# Side-chain replacements in a nanobody against a bacterial transcriptional regulator

A glutamate in a loop of the target, a bacterial transcriptional regulator, was the most distinctive residue of the modelled site: serine, arginine and phenylalanine side chains of the nanobody binder all gathered around it. All structures and outcomes described here were computed rather than measured.

Target sequence: MTKEDAGSPPAGEGEKTPLIEYPSVYTFKVMGAQGAGFVEHVRELFKRFLGTELSPDSIREQPSSKGKYVSLSVSVYLLSEEQRRAIYDGLHKDERVIYYL

Starting nanobody: EVQLLESGGGLVQPGGSLRLSCAASGFTLGDYRMSWVRQAPGKGPEWVSGISRSGEFTYYADSVQGRFTISRDNSKNTLYLQMNSLRAEDTAVYYCARGVPPPEVLTESPFGRISRGQGTLVTVSS

Backbone model:
Amino acid sequence: MTKEDAGSPPAGEGEKTPLIEYPSVYTFKVMGAQGAGFVEHVRELFKRFLGTELSPDSIREQPSSKGKYVSLSVSVYLLSEEQRRAIYDGLHKDERVIYYL
Amino acid sequence: EVQLLESGGGLVQPGGSLRLSCAASGFTLGDYRMSWVRQAPGKGPEWVSGISRSGEFTYYADSVQGRFTISRDNSKNTLYLQMNSLRAEDTAVYYCARGVPPPEVLTESPFGRISRGQGTLVTVSS
């Protein structure tokens, strides 16, 4: 894609996916700075996206070996492609999210 | 149409300072996370610094932490990198780019598909 995607994330942020059969469990990767309540921030962020709290085991944390950053895998039961796109839009707009997939 | 134009590079002595600018056109800079990336001669690209959409959160590679300061002025559609205490190993072409994550969190090679400018050369030479 050579045209600037003014409303779309650049390479390395949220990617196109093959057609998904809904409903299904979908896993978002969300990356941010280690510590400072980032897991709690992401939990609240997804609560806003979904209208309900994630279960405690919906988020798996994988800190980098010695890095300043953490990657979270957030498993969500998605109902539609519209919902998936809305979540990616919210991740794009969030100030504490460094990167997402 | 959409362009990123880096400027402010040049020749500087070790210990010196430079301020790089990146003028964005064809899109609203404030809608995007931004990064500075550099590429030294004969080497692969190295992420230098990143900044959130509003500028509230900034991030730095360990090699530049404490010496470089990223900032943005969204009203002028411009990104900045203040480089202090420059060293020979900072010699590189510097690019501004949209949305590049720090390498510690990269699991793939996203760097080759980013929107970036043509770069500005910084040479640190005694």

Numbering runs sequentially along each chain, not by an antibody scheme. At the start, the binder's second antigen-binding loop, CDR2, surrounded that glutamate, Glu95. CDR1 met the target backbone around His92, while CDR3 lay against target Met31, Tyr69, Ile98 and Tyr99. Each round made replacements in the baseline, the best binder so far, and was judged against it.

Round 1. Gly112→Glu and Ile114→Leu changed CDR3 residues that had no steady contact with the target. The calculation strongly favored the pair, which entered the baseline. Neither new residue made steady contact either, although binder Ser52 now packed against target Glu95. The contacts did not explain so large a gain.

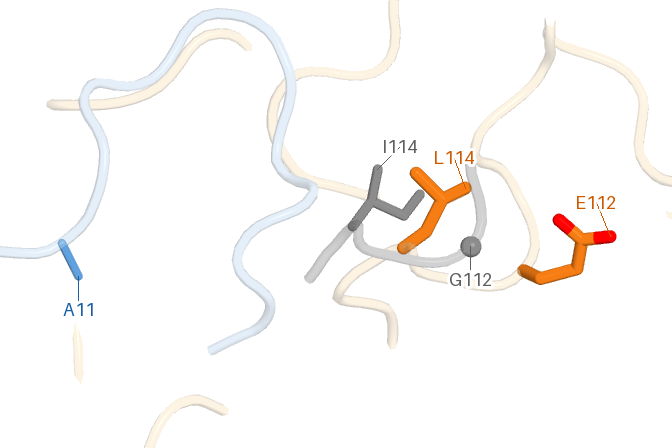
Gly112→Glu and Ile114→Leu with target Ala11, showing old side chains in gray, new ones in orange and target residues in blue. Only one of the repeated predictions is pictured each time, with dashes for its possible hydrogen bonds; the text counts only contacts that most of the models share.

Round 2. Pro101→Val and Glu104→Trp altered CDR3 where the proline touched target Tyr99 and the glutamate touched Ser64 and Tyr69. Together they were predicted to be severely damaging. The binder could no longer be placed reliably, perhaps because the loop lost rigidity or could not accommodate tryptophan.

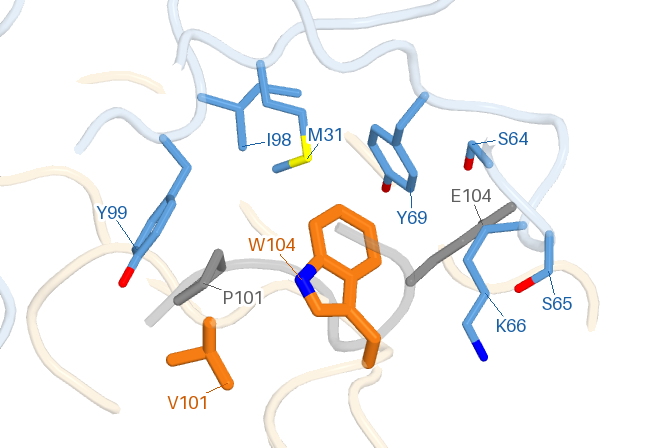
Pro101→Val and Glu104→Trp with target residues including Ser64, Tyr69 and Tyr99.

Round 3. Ser54→Gly removed a CDR2 hydroxyl hydrogen-bonded to target Glu95, and Arg113→Tyr removed a CDR3 salt bridge to target Glu4. The variant was heavily disfavored by the calculation. No dependable complex emerged, and the two effects could not be separated.

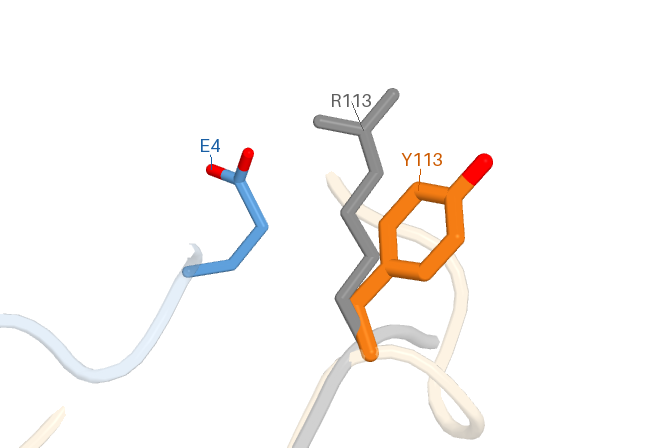
Arg113→Tyr beside target Glu4, with the variant laid onto the baseline pose.

Round 4. Glu104→Met and Ser115→Asp replaced the glutamate resting on target Ser64 and Tyr69 and a CDR3 serine that grazed target Asp5. The predicted damage was large. The binder shifted, neither new residue held a steady contact, and its Ser52 stopped packing against target Glu95. Repulsion between the new aspartate and the target's acidic N-terminal segment may have contributed.

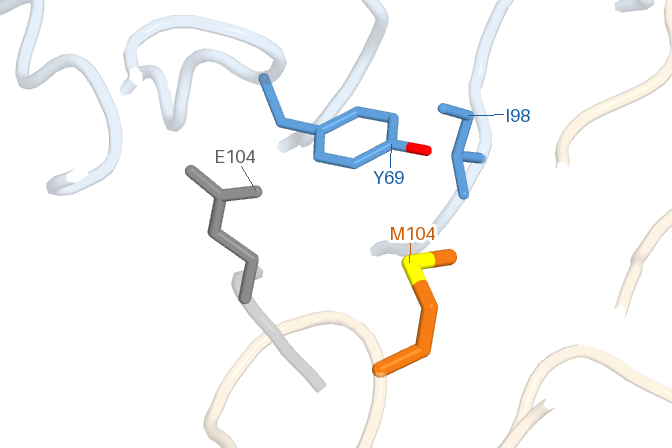
Glu104→Met with target Tyr69 and Ile98, the old binder laid onto the new pose.

Round 5. Arg33→Lys changed a CDR1 residue that hydrogen-bonded to the target backbone at Leu91, His92, Asp94 and Val97 and leaned on His92 and Ile98. Although it preserved the charge, the replacement was strongly disfavored by the calculation. No reliable pose remained. Arginine's broad guanidinium group can probably span backbone carbonyls that lysine's single amino group cannot reach at once.

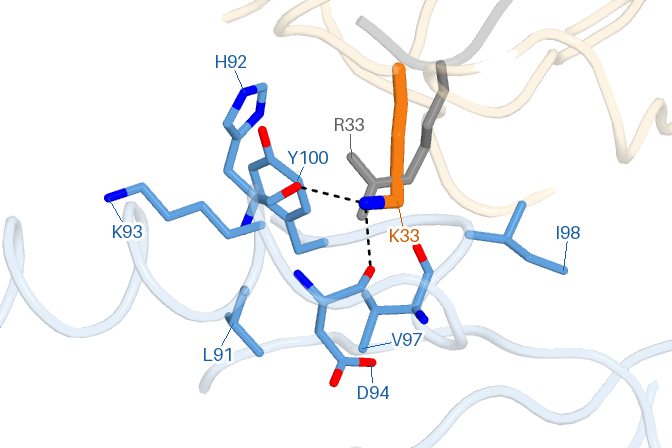
Arg33→Lys with target Leu91, His92, Asp94, Val97 and Ile98.

Round 6. Arg113→Glu reversed the charge of the residue paired with target Glu4. It was predicted to be tolerated, with no clear change, and the baseline stood. Glu113 made no steady target contact, which suggested that this salt bridge contributed little, as is common for ion pairs exposed to water.

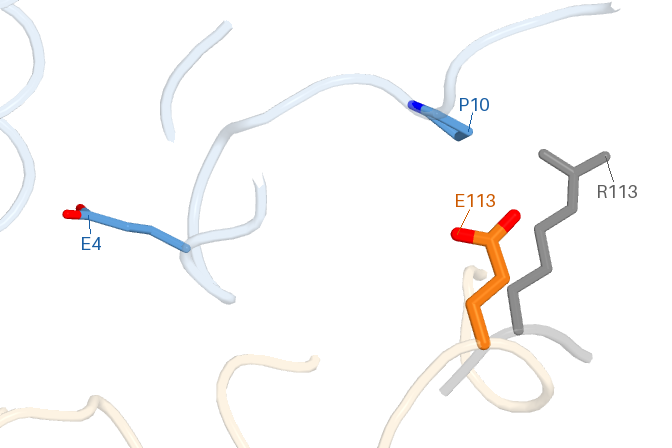
Arg113→Glu with target Glu4 and Pro10.

Round 7. Ser54→Lys replaced the serine that bonded to target Glu95 through both side chain and backbone. The calculation was essentially indifferent, so serine stayed. Lysine kept the backbone bond and lay against Glu95, while binder Glu56 gained packing and a backbone hydrogen bond there. These contacts may have offset the lost hydroxyl.

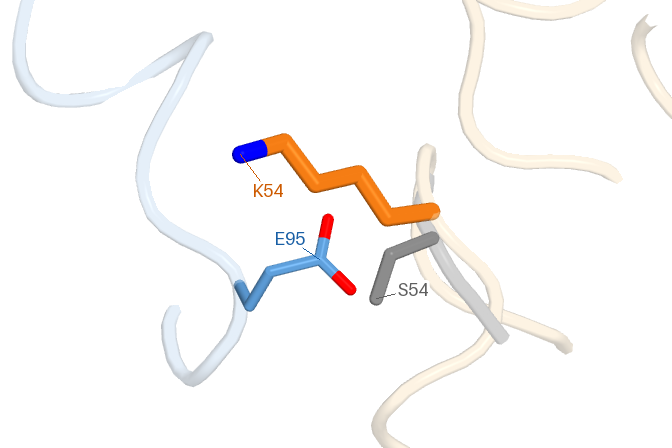
Ser54→Lys beside target Glu95.

Round 8. Pro102→Gly removed a CDR3 ring seated on target Tyr69 and Ile98, while Arg113→Met removed the charge facing target Glu4. The combination was predicted to be highly damaging and gave no trustworthy pose. Since position 113 had tolerated glutamate, a loop loosened by glycine was the likelier cause, though it was not tested alone.

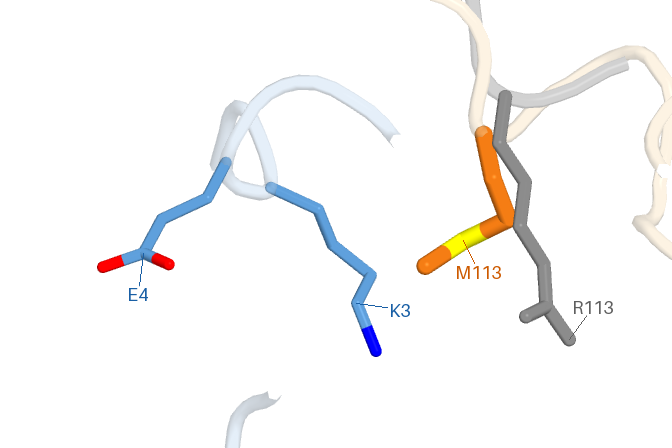
Arg113→Met with target Lys3 and Glu4.

Round 9. Arg33→Ser shortened the side chain that reached the target backbone, and Tyr59→Asp replaced a CDR2 ring lying on target Ile98. The calculation sharply disfavored the pair and could not settle on a complex. Serine was presumably too short to stand in for arginine, and aspartate would be a poor neighbor for a hydrophobic isoleucine.

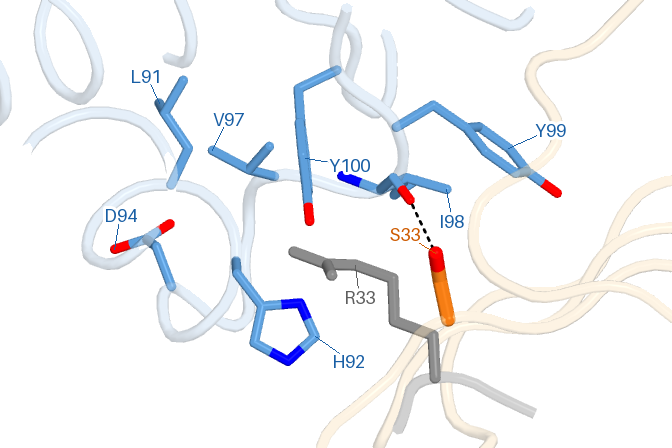
Arg33→Ser with target Leu91, His92, Asp94 and Val97.

Round 10. Pro102→Met put a flexible hydrophobic chain in place of the proline on target Tyr69 and Ile98. It was predicted to be very damaging. Methionine kept both contacts; elsewhere, binder Arg53 and Val105 gained contacts with target Lys93 and Tyr99, respectively, and binder Ser52 lost its packing on Glu95. These changes explained little, so proline's restraint on loop shape may have been what mattered.

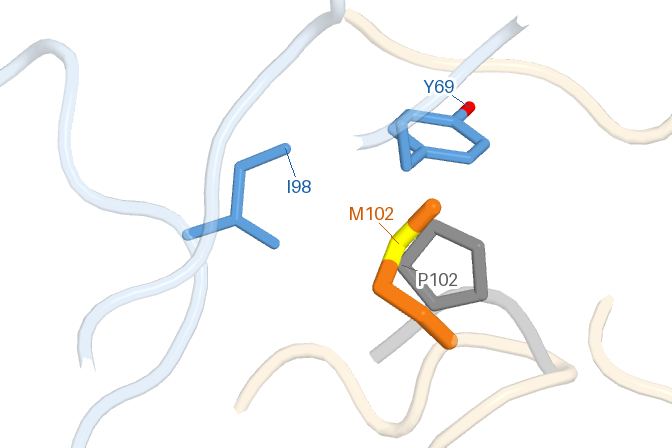
Pro102→Met with target Tyr69 and Ile98.

Round 11. Ser54→Lys and Ser115→Arg replaced the serine bonded to target Glu95 and the one that brushed target Asp5. The pair was predicted to be advantageous and was carried forward. Arg115 formed a salt bridge with target Asp5, lay along Lys3 and bonded to its backbone, and made a main-chain hydrogen bond with Glu4. The CDR2 contacts of round 7 returned, and binder Arg53 bonded to the backbone of target Lys93. Because Lys54 alone had been neutral, the gain probably came from arginine engaging the acidic N-terminal segment.

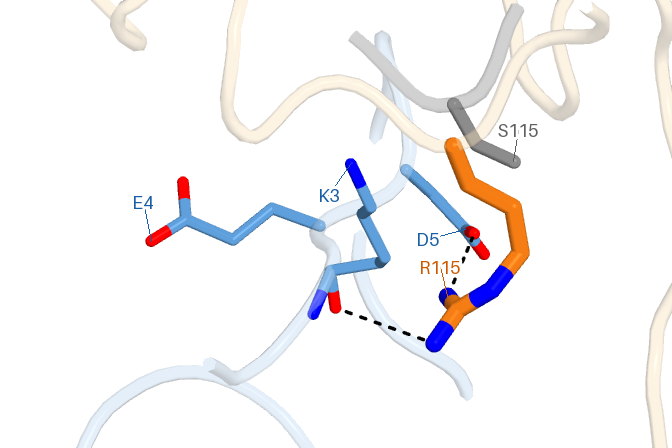
Ser115→Arg with target Lys3, Glu4 and Asp5.

Round 12. Ala97→Val enlarged a CDR3 residue in marginal contact with target Ala6, and Arg115→Asn replaced the arginine holding target Lys3, Glu4 and Asp5. This variant was strongly disfavored by the calculation, which left its placement uncertain. Asparagine could not supply the salt bridge, and the branched valine may also have crowded the loop's base.

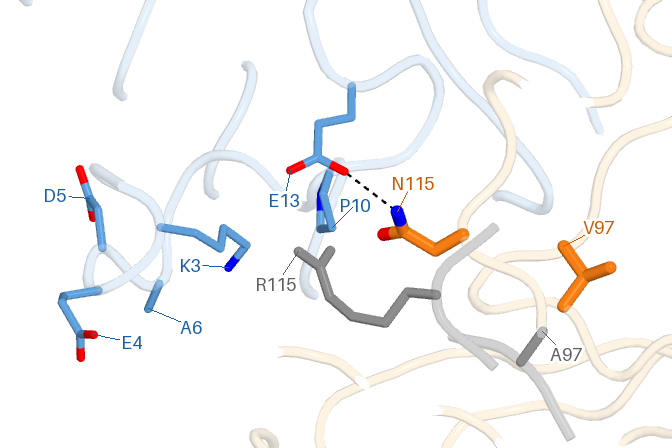
Ala97→Val and Arg115→Asn with target Lys3, Glu4, Asp5 and Ala6.

Round 13. Arg33→Asn replaced the arginine whose bonds to the target backbone now extended to Ile98, and Val100→Ile enlarged a CDR3 residue touching that same isoleucine. Severe damage was predicted. Ile100 preserved its contact, but Asn33 only skimmed target Val97 and Ile98, making the lost hydrogen bonds the more plausible cause.

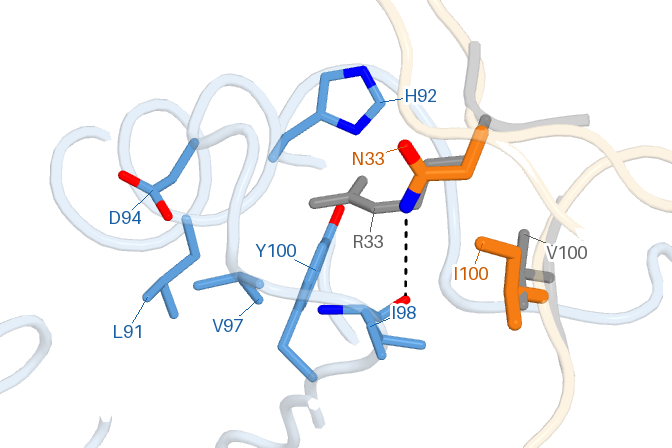
Arg33→Asn and Val100→Ile with target His92, Asp94, Val97 and Ile98.

Round 14. Val100→Gln exchanged the valine against target Ile98 for a longer, polar residue. The calculation favored it, and it joined the baseline. Glutamine rested on the same isoleucine with no new hydrogen bond to the target, so the contacts left the gain unexplained.

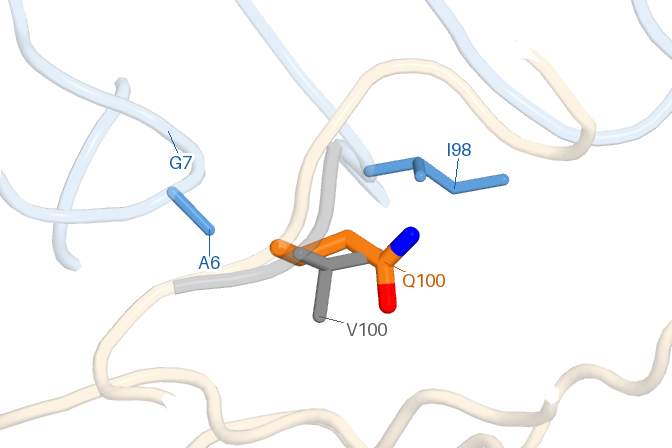
Val100→Gln with target Ala6, Gly7 and Ile98.

Round 15. Gln100→Phe substituted an aromatic ring for the glutamine on target Ile98. The replacement was disfavored by the calculation. Phenylalanine kept that contact and added a main-chain bond to target Ala6, while binder Arg33 gained packing on Ile98 and binder Arg113 lost it on target Met1. The ring may have been too bulky here, although the contacts gave no clear reason.

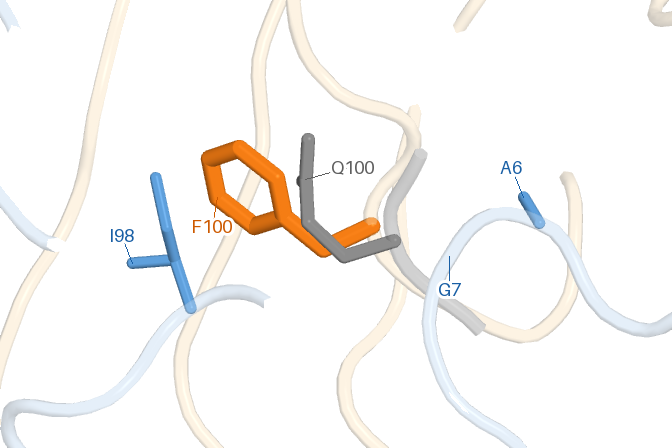
Gln100→Phe with target Ala6, Gly7 and Ile98.

Round 16. Arg33→Lys changed the arginine bonded to the target backbone, and Glu56→Lys reversed a CDR2 charge lying against the likewise negative target Glu95. The pair was predicted to be highly damaging. Lys33 bonded to target His92, Asp94 and Val97 but not Leu91 or Ile98, and Lys56 scarcely reached Glu95. Binder Tyr32 gained contact with target His92, while Pro102 lost target Met31. Any relief of repulsion apparently failed to repay the lost bonds.

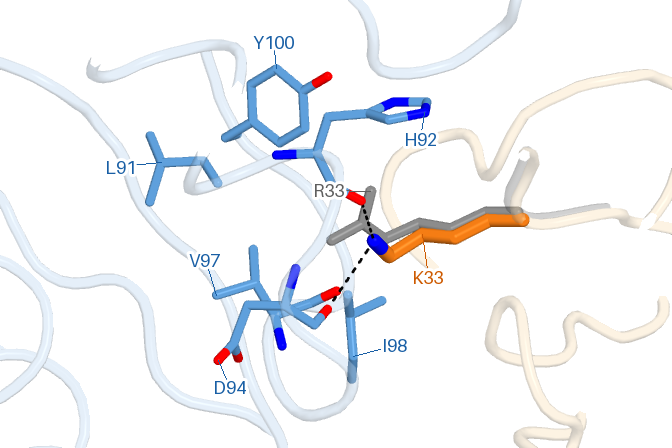
Arg33→Lys with target Leu91, His92, Asp94, Val97 and Ile98.

Round 17. Arg33→Tyr replaced the same CDR1 arginine, and Arg53→Gln replaced a CDR2 residue touching target Lys93 and Glu95. The calculation heavily disfavored the result. Tyr33 lay on target Ile98 without the backbone bonds, and Gln53 traded target Lys93 for His92. The binder shifted, its CDR3 gaining contacts with target Tyr69 and Tyr99 but losing others with Ala6 and Ile98. This was consistent with Arg33 anchoring the pose.

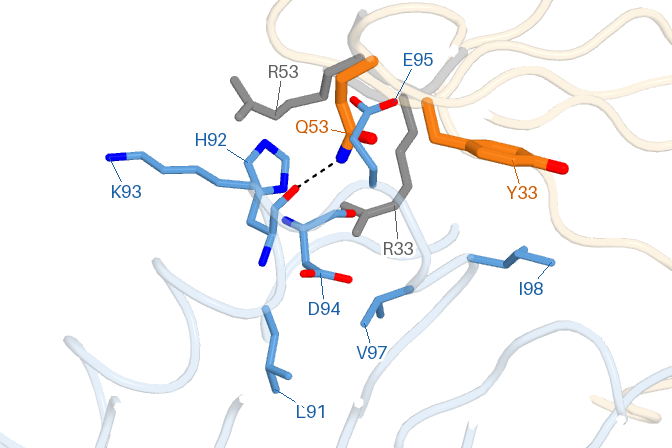
Arg33→Tyr and Arg53→Gln with target His92, Lys93, Glu95 and Ile98.

Round 18. Ser52→His enlarged a CDR2 residue hydrogen-bonded to target Glu95, and Arg115→Tyr removed the charge paired with target Asp5. The replacements were predicted to be severely damaging, and no credible complex resulted. Crowding at Glu95, loss of the salt bridge, or both could have been responsible.

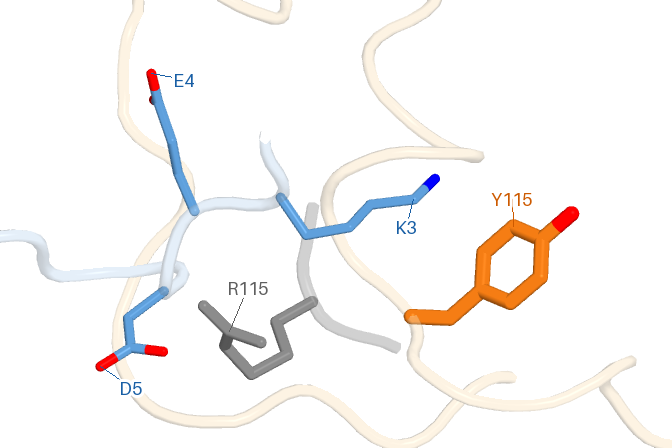
Arg115→Tyr with target Lys3, Glu4 and Asp5, the variant laid onto the baseline pose.

The best design of the series was that of round 14, which the calculation strongly favored over the start. It carried Ser54→Lys, Val100→Gln, Gly112→Glu, Ile114→Leu and Ser115→Arg.

Final nanobody: EVQLLESGGGLVQPGGSLRLSCAASGFTLGDYRMSWVRQAPGKGPEWVSGISRKGEFTYYADSVQGRFTISRDNSKNTLYLQMNSLRAEDTAVYYCARGQPPPEVLTESPFERLRRGQGTLVTVSS

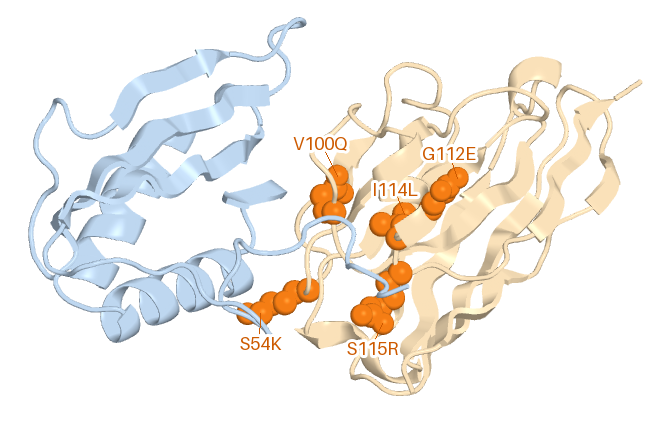
The whole final complex, with the target pale blue, the binder pale orange and side chains that differ from the start as orange spheres.

Against this target, the predictions favored arginine at binder position 33, donating hydrogen bonds to the target backbone between Leu91 and Ile98. They also favored proline at 102, in a CDR3 stretch covering target Met31, Tyr69, Ile98 and Tyr99. Around target Glu95, the preferred CDR2 kept a small hydroxyl at 52 and made backbone hydrogen bonds from 54 and 56, with either serine or lysine acceptable at 54. The target's acidic N-terminal segment was best met by arginine at 115, alongside binder Arg98. Glutamine was preferred to valine or phenylalanine at 100, and Glu112 and Leu114 were favored as a pair, whereas the positive charge at 113 appeared dispensable when changed alone. The predictions argued against replacing Arg33, even with lysine, or giving up Pro102, even for a residue making the same contacts. Less certainly, because these changes came only in pairs, they also argued against large hydrophobic residues at 104 and against aspartate, asparagine or tyrosine at 115.